# Editing a minibinder against a Cytophagales plasmid stabilization protein

The target was a plasmid stabilization protein from Cytophagales, or possibly one domain of it.

Target sequence: MENTEESKFQVIITDQAEVRFYEILDYLYDNYPRERAEQIADELRDTANKLHHHPERGTLESKLANRSQGYRYILYTRTSRTDVKVIYYIDQPSFTVYITDFFPTEKDNLQLPKRNQ

The site covered a helical face of the target and an adjoining strand. The starting binder, 63 residues long, met it with a short strand and two helices.

Starting binder: SVFSFEAFNRLLSFRGDEGYELYLELRREFPGATFTEFALQVRANGSDLDAGAAAVRRRRRAQ

In silico complex, binder last:
């Protein structure tokens, strides 16, 4: 049903990814003026939106290499302090990308496997 | 119906100043309230800002 544009992938946000995005916005509202917080959130969203096209260009996530889904990430980079991995996997037969996490890179990498099972 | 990225974009943006002002009002009323909590209640209540805020208030007052 989504194959009206031959190379375009459907992008799906999991419930976990939705929560993680809101938690990032909580942090932004606590640390930036409203306009700036929303600008950063919009840039992160725009980064995730790129996954409609050529999602295979994302980096295989080494901390999840033992998972059968083949987790990948692309980076949203504002400064070295605010990098966020957009964690996802591709279901090739359905032309669908599942975004499962928005992971700030300064967090403990031990949490990434616990959050993405 | 499928939860698409376009639907997420609409939920995330909270149209105009009304959503942000409701969030600030909730924070003043309940200092521990978070945007995450508000956003999830808005989503759970048909993307209705007032219904979402009411749900946050109801949950907080029951504590």

All structures and binding effects here were computed and would need experimental confirmation. Each trial edited the best binder so far, called the template, and was compared with it.

## 1. Phe35Tyr/Arg43Glu

In this model, Phe35Tyr/Arg43Glu appeared to leave the binder worse at binding. Tyr35 kept target Tyr29 but lost the phenylalanine's packing against Tyr22 and Leu25. Glu43 gave up salt bridges to target Asp15 and Glu18, putting an acid near acids. Either edit could have been responsible, and neither was kept.

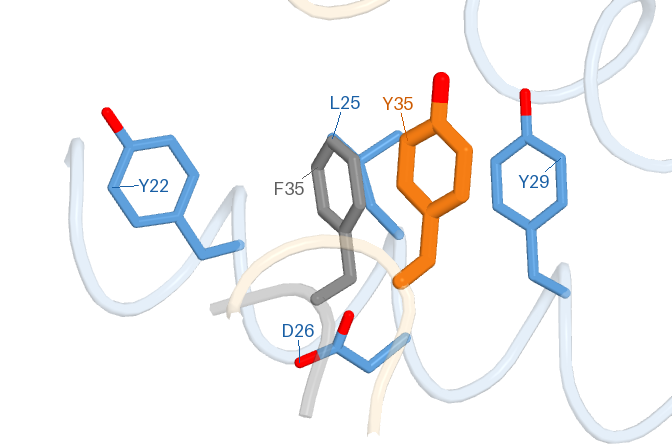
Phe35Tyr (old side chain gray, new orange) with target Tyr22, Leu25, Asp26 and Tyr29 (blue). The close-ups each come from a single predicted structure, whose polar contacts are dashed; the description keeps to bonds found in a majority of the models.

## 2. Leu12Ile/Gly16Met

Adding Leu12Ile/Gly16Met was expected to make binding tighter. Ile12 retained target Phe21 and Arg45 and also reached Tyr22. Gly16 had offered only a backbone hydrogen bond to target Arg34; Met16 added packing against Leu25 and Glu38. Fuller coverage of the helical face probably helped, and the pair became the template.

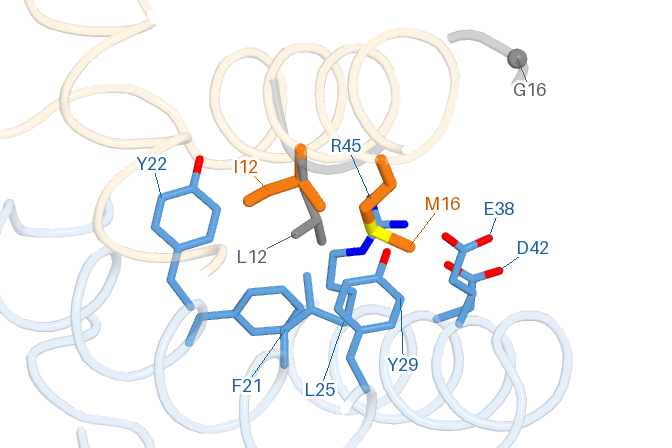
Leu12Ile/Gly16Met with target Phe21, Tyr22, Leu25, Glu38 and Arg45.

## 3. Glu6Pro/Phe8Met

With Glu6Pro/Phe8Met, the prediction was much looser binding. Pro6 lost the hydrogen bond to target His52, and Met8 kept Ile13, Phe21 and Arg45 but not Glu18. The binder shifted, and its first two residues lost their hold on the target strand. Both edits were dropped.

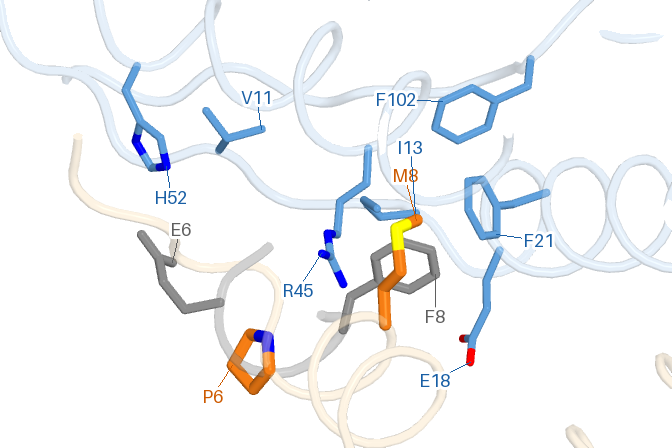
Glu6Pro/Phe8Met with target Ile13, Glu18, Phe21, Arg45 and His52.

## 4. Phe8Met

Phe8Met alone appeared to leave the modelled binder far worse at binding. Methionine touched target Ile13, Glu18 and Phe21 but missed Arg45, while binder Arg15 lost its links to Glu18 and Tyr22. A flexible chain probably filled this space less well than a flat ring. Phe8 stayed.

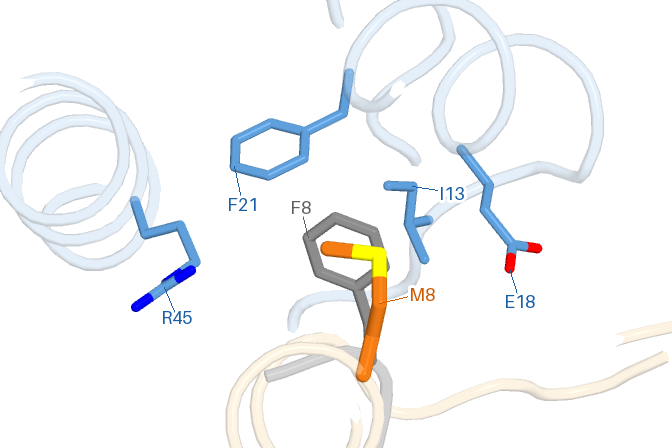
Phe8Met with target Ile13, Glu18, Phe21 and Arg45.

## 5. Phe5Trp/Arg43Gln

Adding Phe5Trp/Arg43Gln was predicted to make binding little different. Trp5 occupied the same patch around target Val11 and Ala48, added Ile13 and Phe102, and hydrogen-bonded to Asn49. Gln43 lost the salt bridge to target Glu18. A gain may have offset a loss, and the template stood.

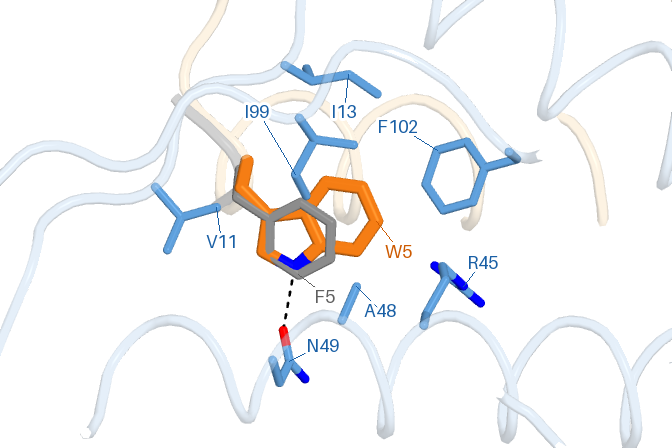
Phe5Trp with target Val11, Ile13, Ala48, Asn49 and Phe102.

## 6. Ser4Gln/Leu40Tyr

Introducing Ser4Gln/Leu40Tyr gave much looser predicted binding. Ser4 had only grazed the target strand, while Leu40 had rested against target Val19 and Tyr22. Either larger side chain might have crowded the interface, but the variant could not be placed reliably, leaving the cause unknown. It was discarded.

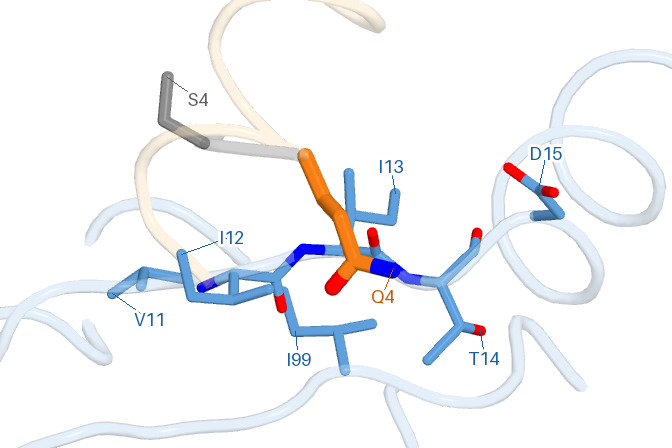
Ser4Gln, laid onto the template's pose, with target Val11, Ile12 and Ile13.

## 7. Phe3Arg

In the model, Phe3Arg appeared to make the binder better at binding. Arg3 preserved the backbone hydrogen bond to target Ile13 and traded packing on that residue for a salt bridge to Glu18. A positive charge evidently suited this acidic neighborhood, even though binder Arg15 lost its own bridge to Glu18. Arg3 joined the template.

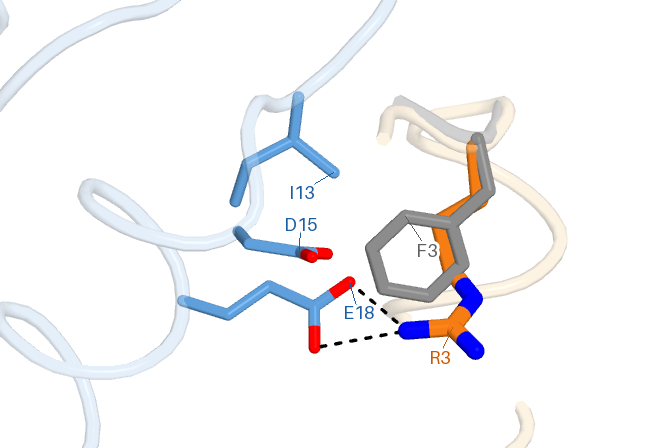
Phe3Arg with target Ile13, Asp15 and Glu18.

## 8. Glu6Val/Ala39Met

Adding Glu6Val/Ala39Met was expected to make binding much weaker. Val6 could not hydrogen-bond to target His52. Met39 touched target Tyr22 as alanine had, but binder Phe35 lost that ring, suggesting crowding. The two effects were not separated, and neither edit was kept.

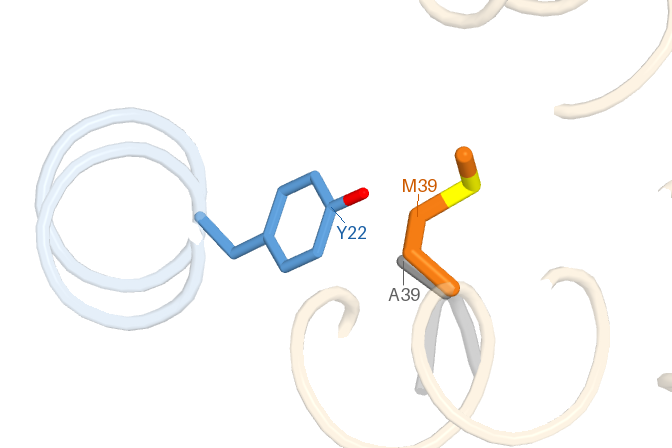
Ala39Met with target Tyr22.

## 9. Val2Gln/Tyr20Arg

With Val2Gln/Tyr20Arg, computed binding was far looser. Val2 had lain against target Ile12 and Thr14, whereas Gln2 only brushed Ile12. Arg20 gained a salt bridge to target Glu38 but left Tyr29 and brought its charge close to Arg34. Lost packing and repulsion may both have mattered. The template was unchanged.

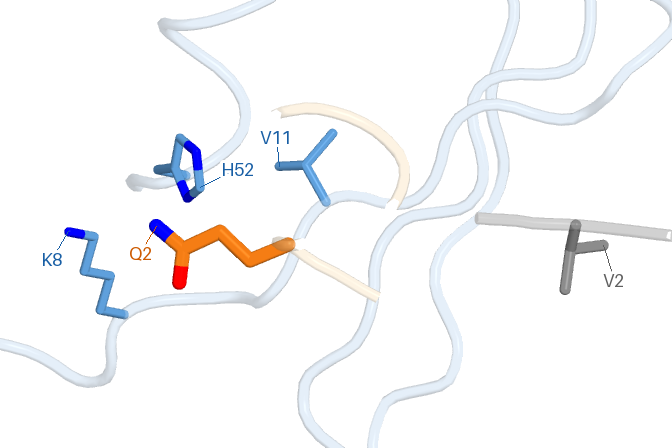
Val2Gln, with the old binder laid onto the new pose, and target Lys8, Val11 and His52.

## 10. Tyr20Gln

Tyr20Gln appeared to leave the modelled binder far worse at binding. Gln20 still touched target Tyr29 and Arg34 and added hydrogen bonds to Arg34 and Glu38, although binder Phe5 and Ser13 lost Arg45. The new polar contacts apparently could not replace an aromatic ring, so Tyr20 stayed.

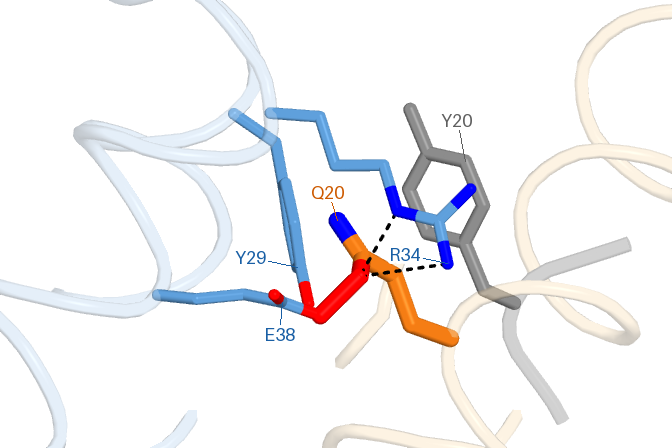
Tyr20Gln with target Tyr29, Arg34 and Glu38.

## 11. Val2Phe/Glu6Ser

Adding Val2Phe/Glu6Ser was predicted to leave binding about the same. Phe2 kept target Ile12 and Thr14 and reached Tyr98, while Ser6 lost the hydrogen bond to His52. That bond was either dispensable or compensated by the added packing. The pair was not adopted.

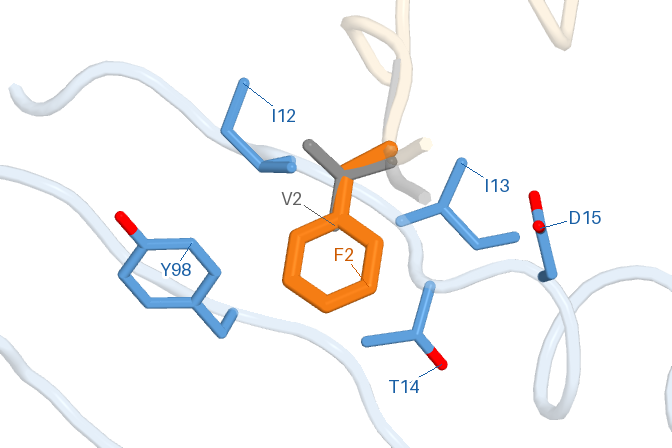
Val2Phe with target Ile12, Thr14 and Tyr98.

## 12. Asn9Asp/Asp17Arg

Introducing Asn9Asp/Asp17Arg gave tighter predicted binding. Asp9 replaced hydrogen bonds to target Arg45 and Asn49 with a salt bridge to Arg45. Asp17 had sat near the like charge of target Glu38; Arg17 bridged to both Glu38 and Asp42. Better charge matching probably outweighed the new arginine's closeness to target Arg45. Both edits entered the template.

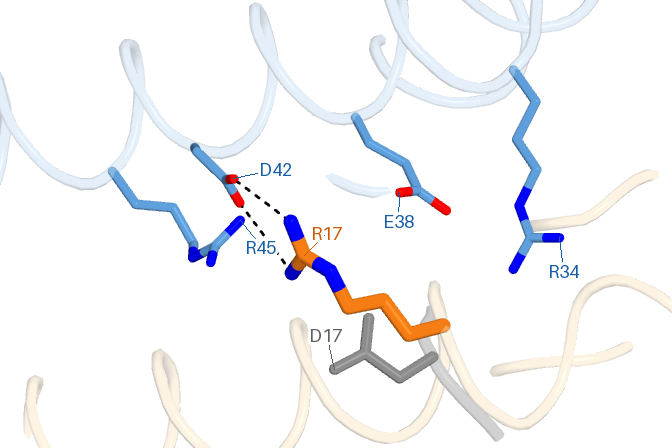
Asp17Arg with target Arg34, Glu38, Asp42 and Arg45.

## 13. Tyr20Leu

In this model, Tyr20Leu appeared to leave the binder worse at binding. Leu20 retained target Tyr29 and Arg34, but binder Tyr23 lost Tyr29 and binder Arg17 lost its backbone hydrogen bond to Arg34. Together with the glutamine result, this suggested that the ring mattered beyond being hydrophobic. Tyr20 was retained.

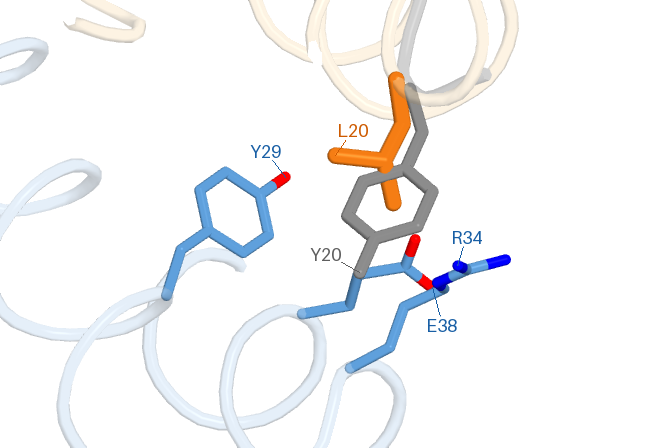
Tyr20Leu with target Tyr29, Arg34 and Glu38.

## 14. Tyr23Leu/Arg27Ser

Adding Tyr23Leu/Arg27Ser was expected to make binding much weaker. Leu23 scarcely reached target Tyr29, against which tyrosine had rested, and Ser27 lost the salt bridge to Asp30. The shorter side chains probably loosened this end of the first helix. Both were rejected.

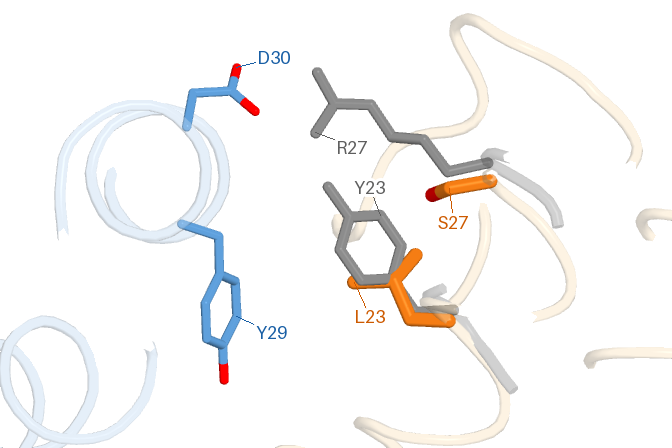
Tyr23Leu/Arg27Ser with target Tyr29 and Asp30.

## 15. Arg27Tyr/Phe35Asn

With Arg27Tyr/Phe35Asn, the prediction was far looser binding. The edits removed the charge that paired with target Asp30 and the ring that covered Tyr22, Leu25 and Tyr29. No dependable placement emerged, so the new contacts could not be assessed. The template stood.

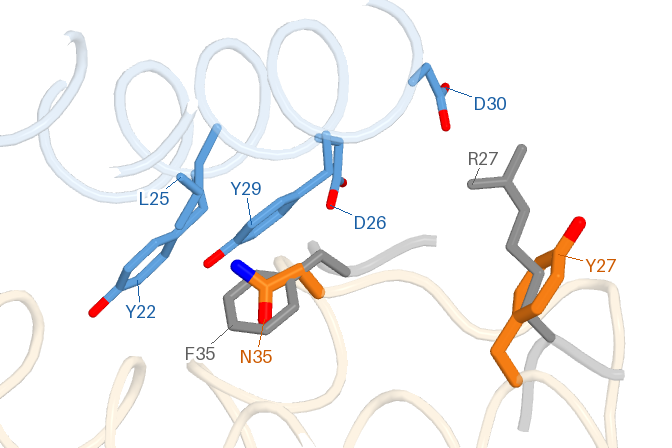
Arg27Tyr/Phe35Asn with target Tyr22, Leu25, Asp26, Tyr29 and Asp30.

## 16. Phe5Gln/Arg17Glu

Phe5Gln/Arg17Glu appeared to make the modelled binder worse at binding. Gln5 hydrogen-bonded to target Asn49 and His52 but lost packing against Ile13, Arg45 and Ala48. Glu17 forfeited the salt bridges to target Glu38 and Asp42. Either loss could have explained the result, and neither edit was kept.

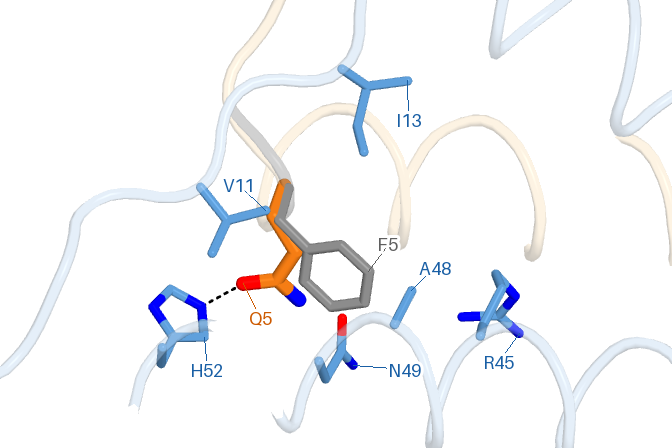
Phe5Gln with target Val11, Ile13, Ala48, Asn49 and His52.

## 17. Arg3Trp/Ser13Trp

Adding Arg3Trp/Ser13Trp was predicted to make binding much weaker. Trp3 offered target Glu18 a hydrogen bond in place of a salt bridge. Ser13 had only skimmed target Arg45; Trp13 reached Ala41, but binder Phe8 and Ile12 both lost Arg45. The added bulk may have disturbed the central packing. The pair was dropped.

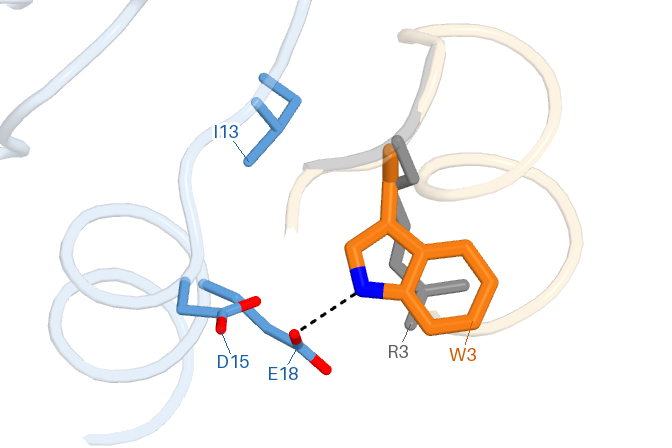
Arg3Trp with target Ile13, Asp15 and Glu18.

## 18. Ser1Arg/Met16Glu

Introducing Ser1Arg/Met16Glu gave far looser computed binding. Arg1 made the same backbone hydrogen bond to target Asp15 as serine. Glu16 gave up packing against target Leu25, Glu38 and Ala41 and placed a negative charge near Glu38 and Asp42. That repulsion seemed the likelier cause, though it was not tested alone. Neither edit was kept.

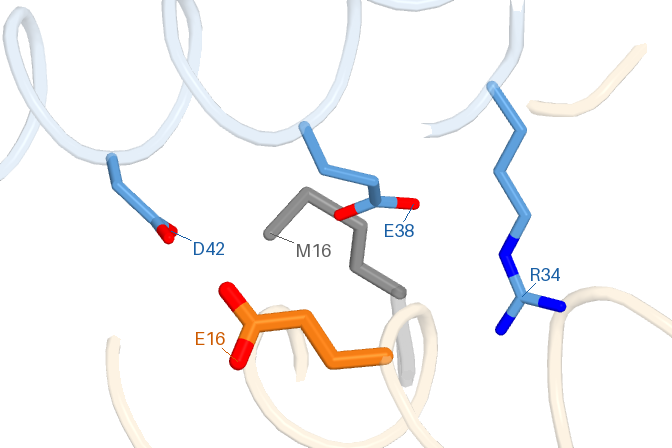
Met16Glu, with the old binder laid onto the new pose, and target Arg34, Glu38 and Asp42.

## What the target wanted from a binder

The best design came from trial 12 and carried Phe3Arg/Asn9Asp/Leu12Ile/Gly16Met/Asp17Arg. It had a confidently modelled interface and was predicted to bind far better than the start.

Final binder: SVRSFEAFDRLISFRMREGYELYLELRREFPGATFTEFALQVRANGSDLDAGAAAVRRRRRAQ

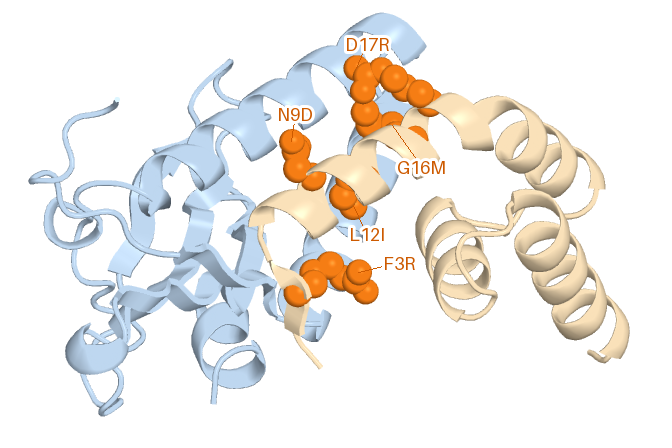
The final complex, with the target pale blue, the binder pale orange and the changed side chains as orange spheres.

The predictions favored a short binder strand paired with the target's backbone, followed by large nonpolar side chains along the first helix: an aromatic at 5, phenylalanine at 8, isoleucine at 12 and methionine at 16. Binder Tyr20, Tyr23 and Phe35 surrounded target Tyr29, and Ala39 and Leu40 rested on target Tyr22. Single edits gave the clearest support to Phe8, Tyr20 and Arg3; the other preferences were inferred from paired edits.

Around this core, the predictions favored complementary charges: binder Arg3 and Arg43 for target Glu18, Arg17 for target Glu38 and Asp42, Arg27 for target Asp30, and Asp9 for target Arg45. They argued against replacing the rings at binder positions 8 and 20 and, less directly, against acids at 16, 17 or 43 and extra bulk at 13, 39 or 40.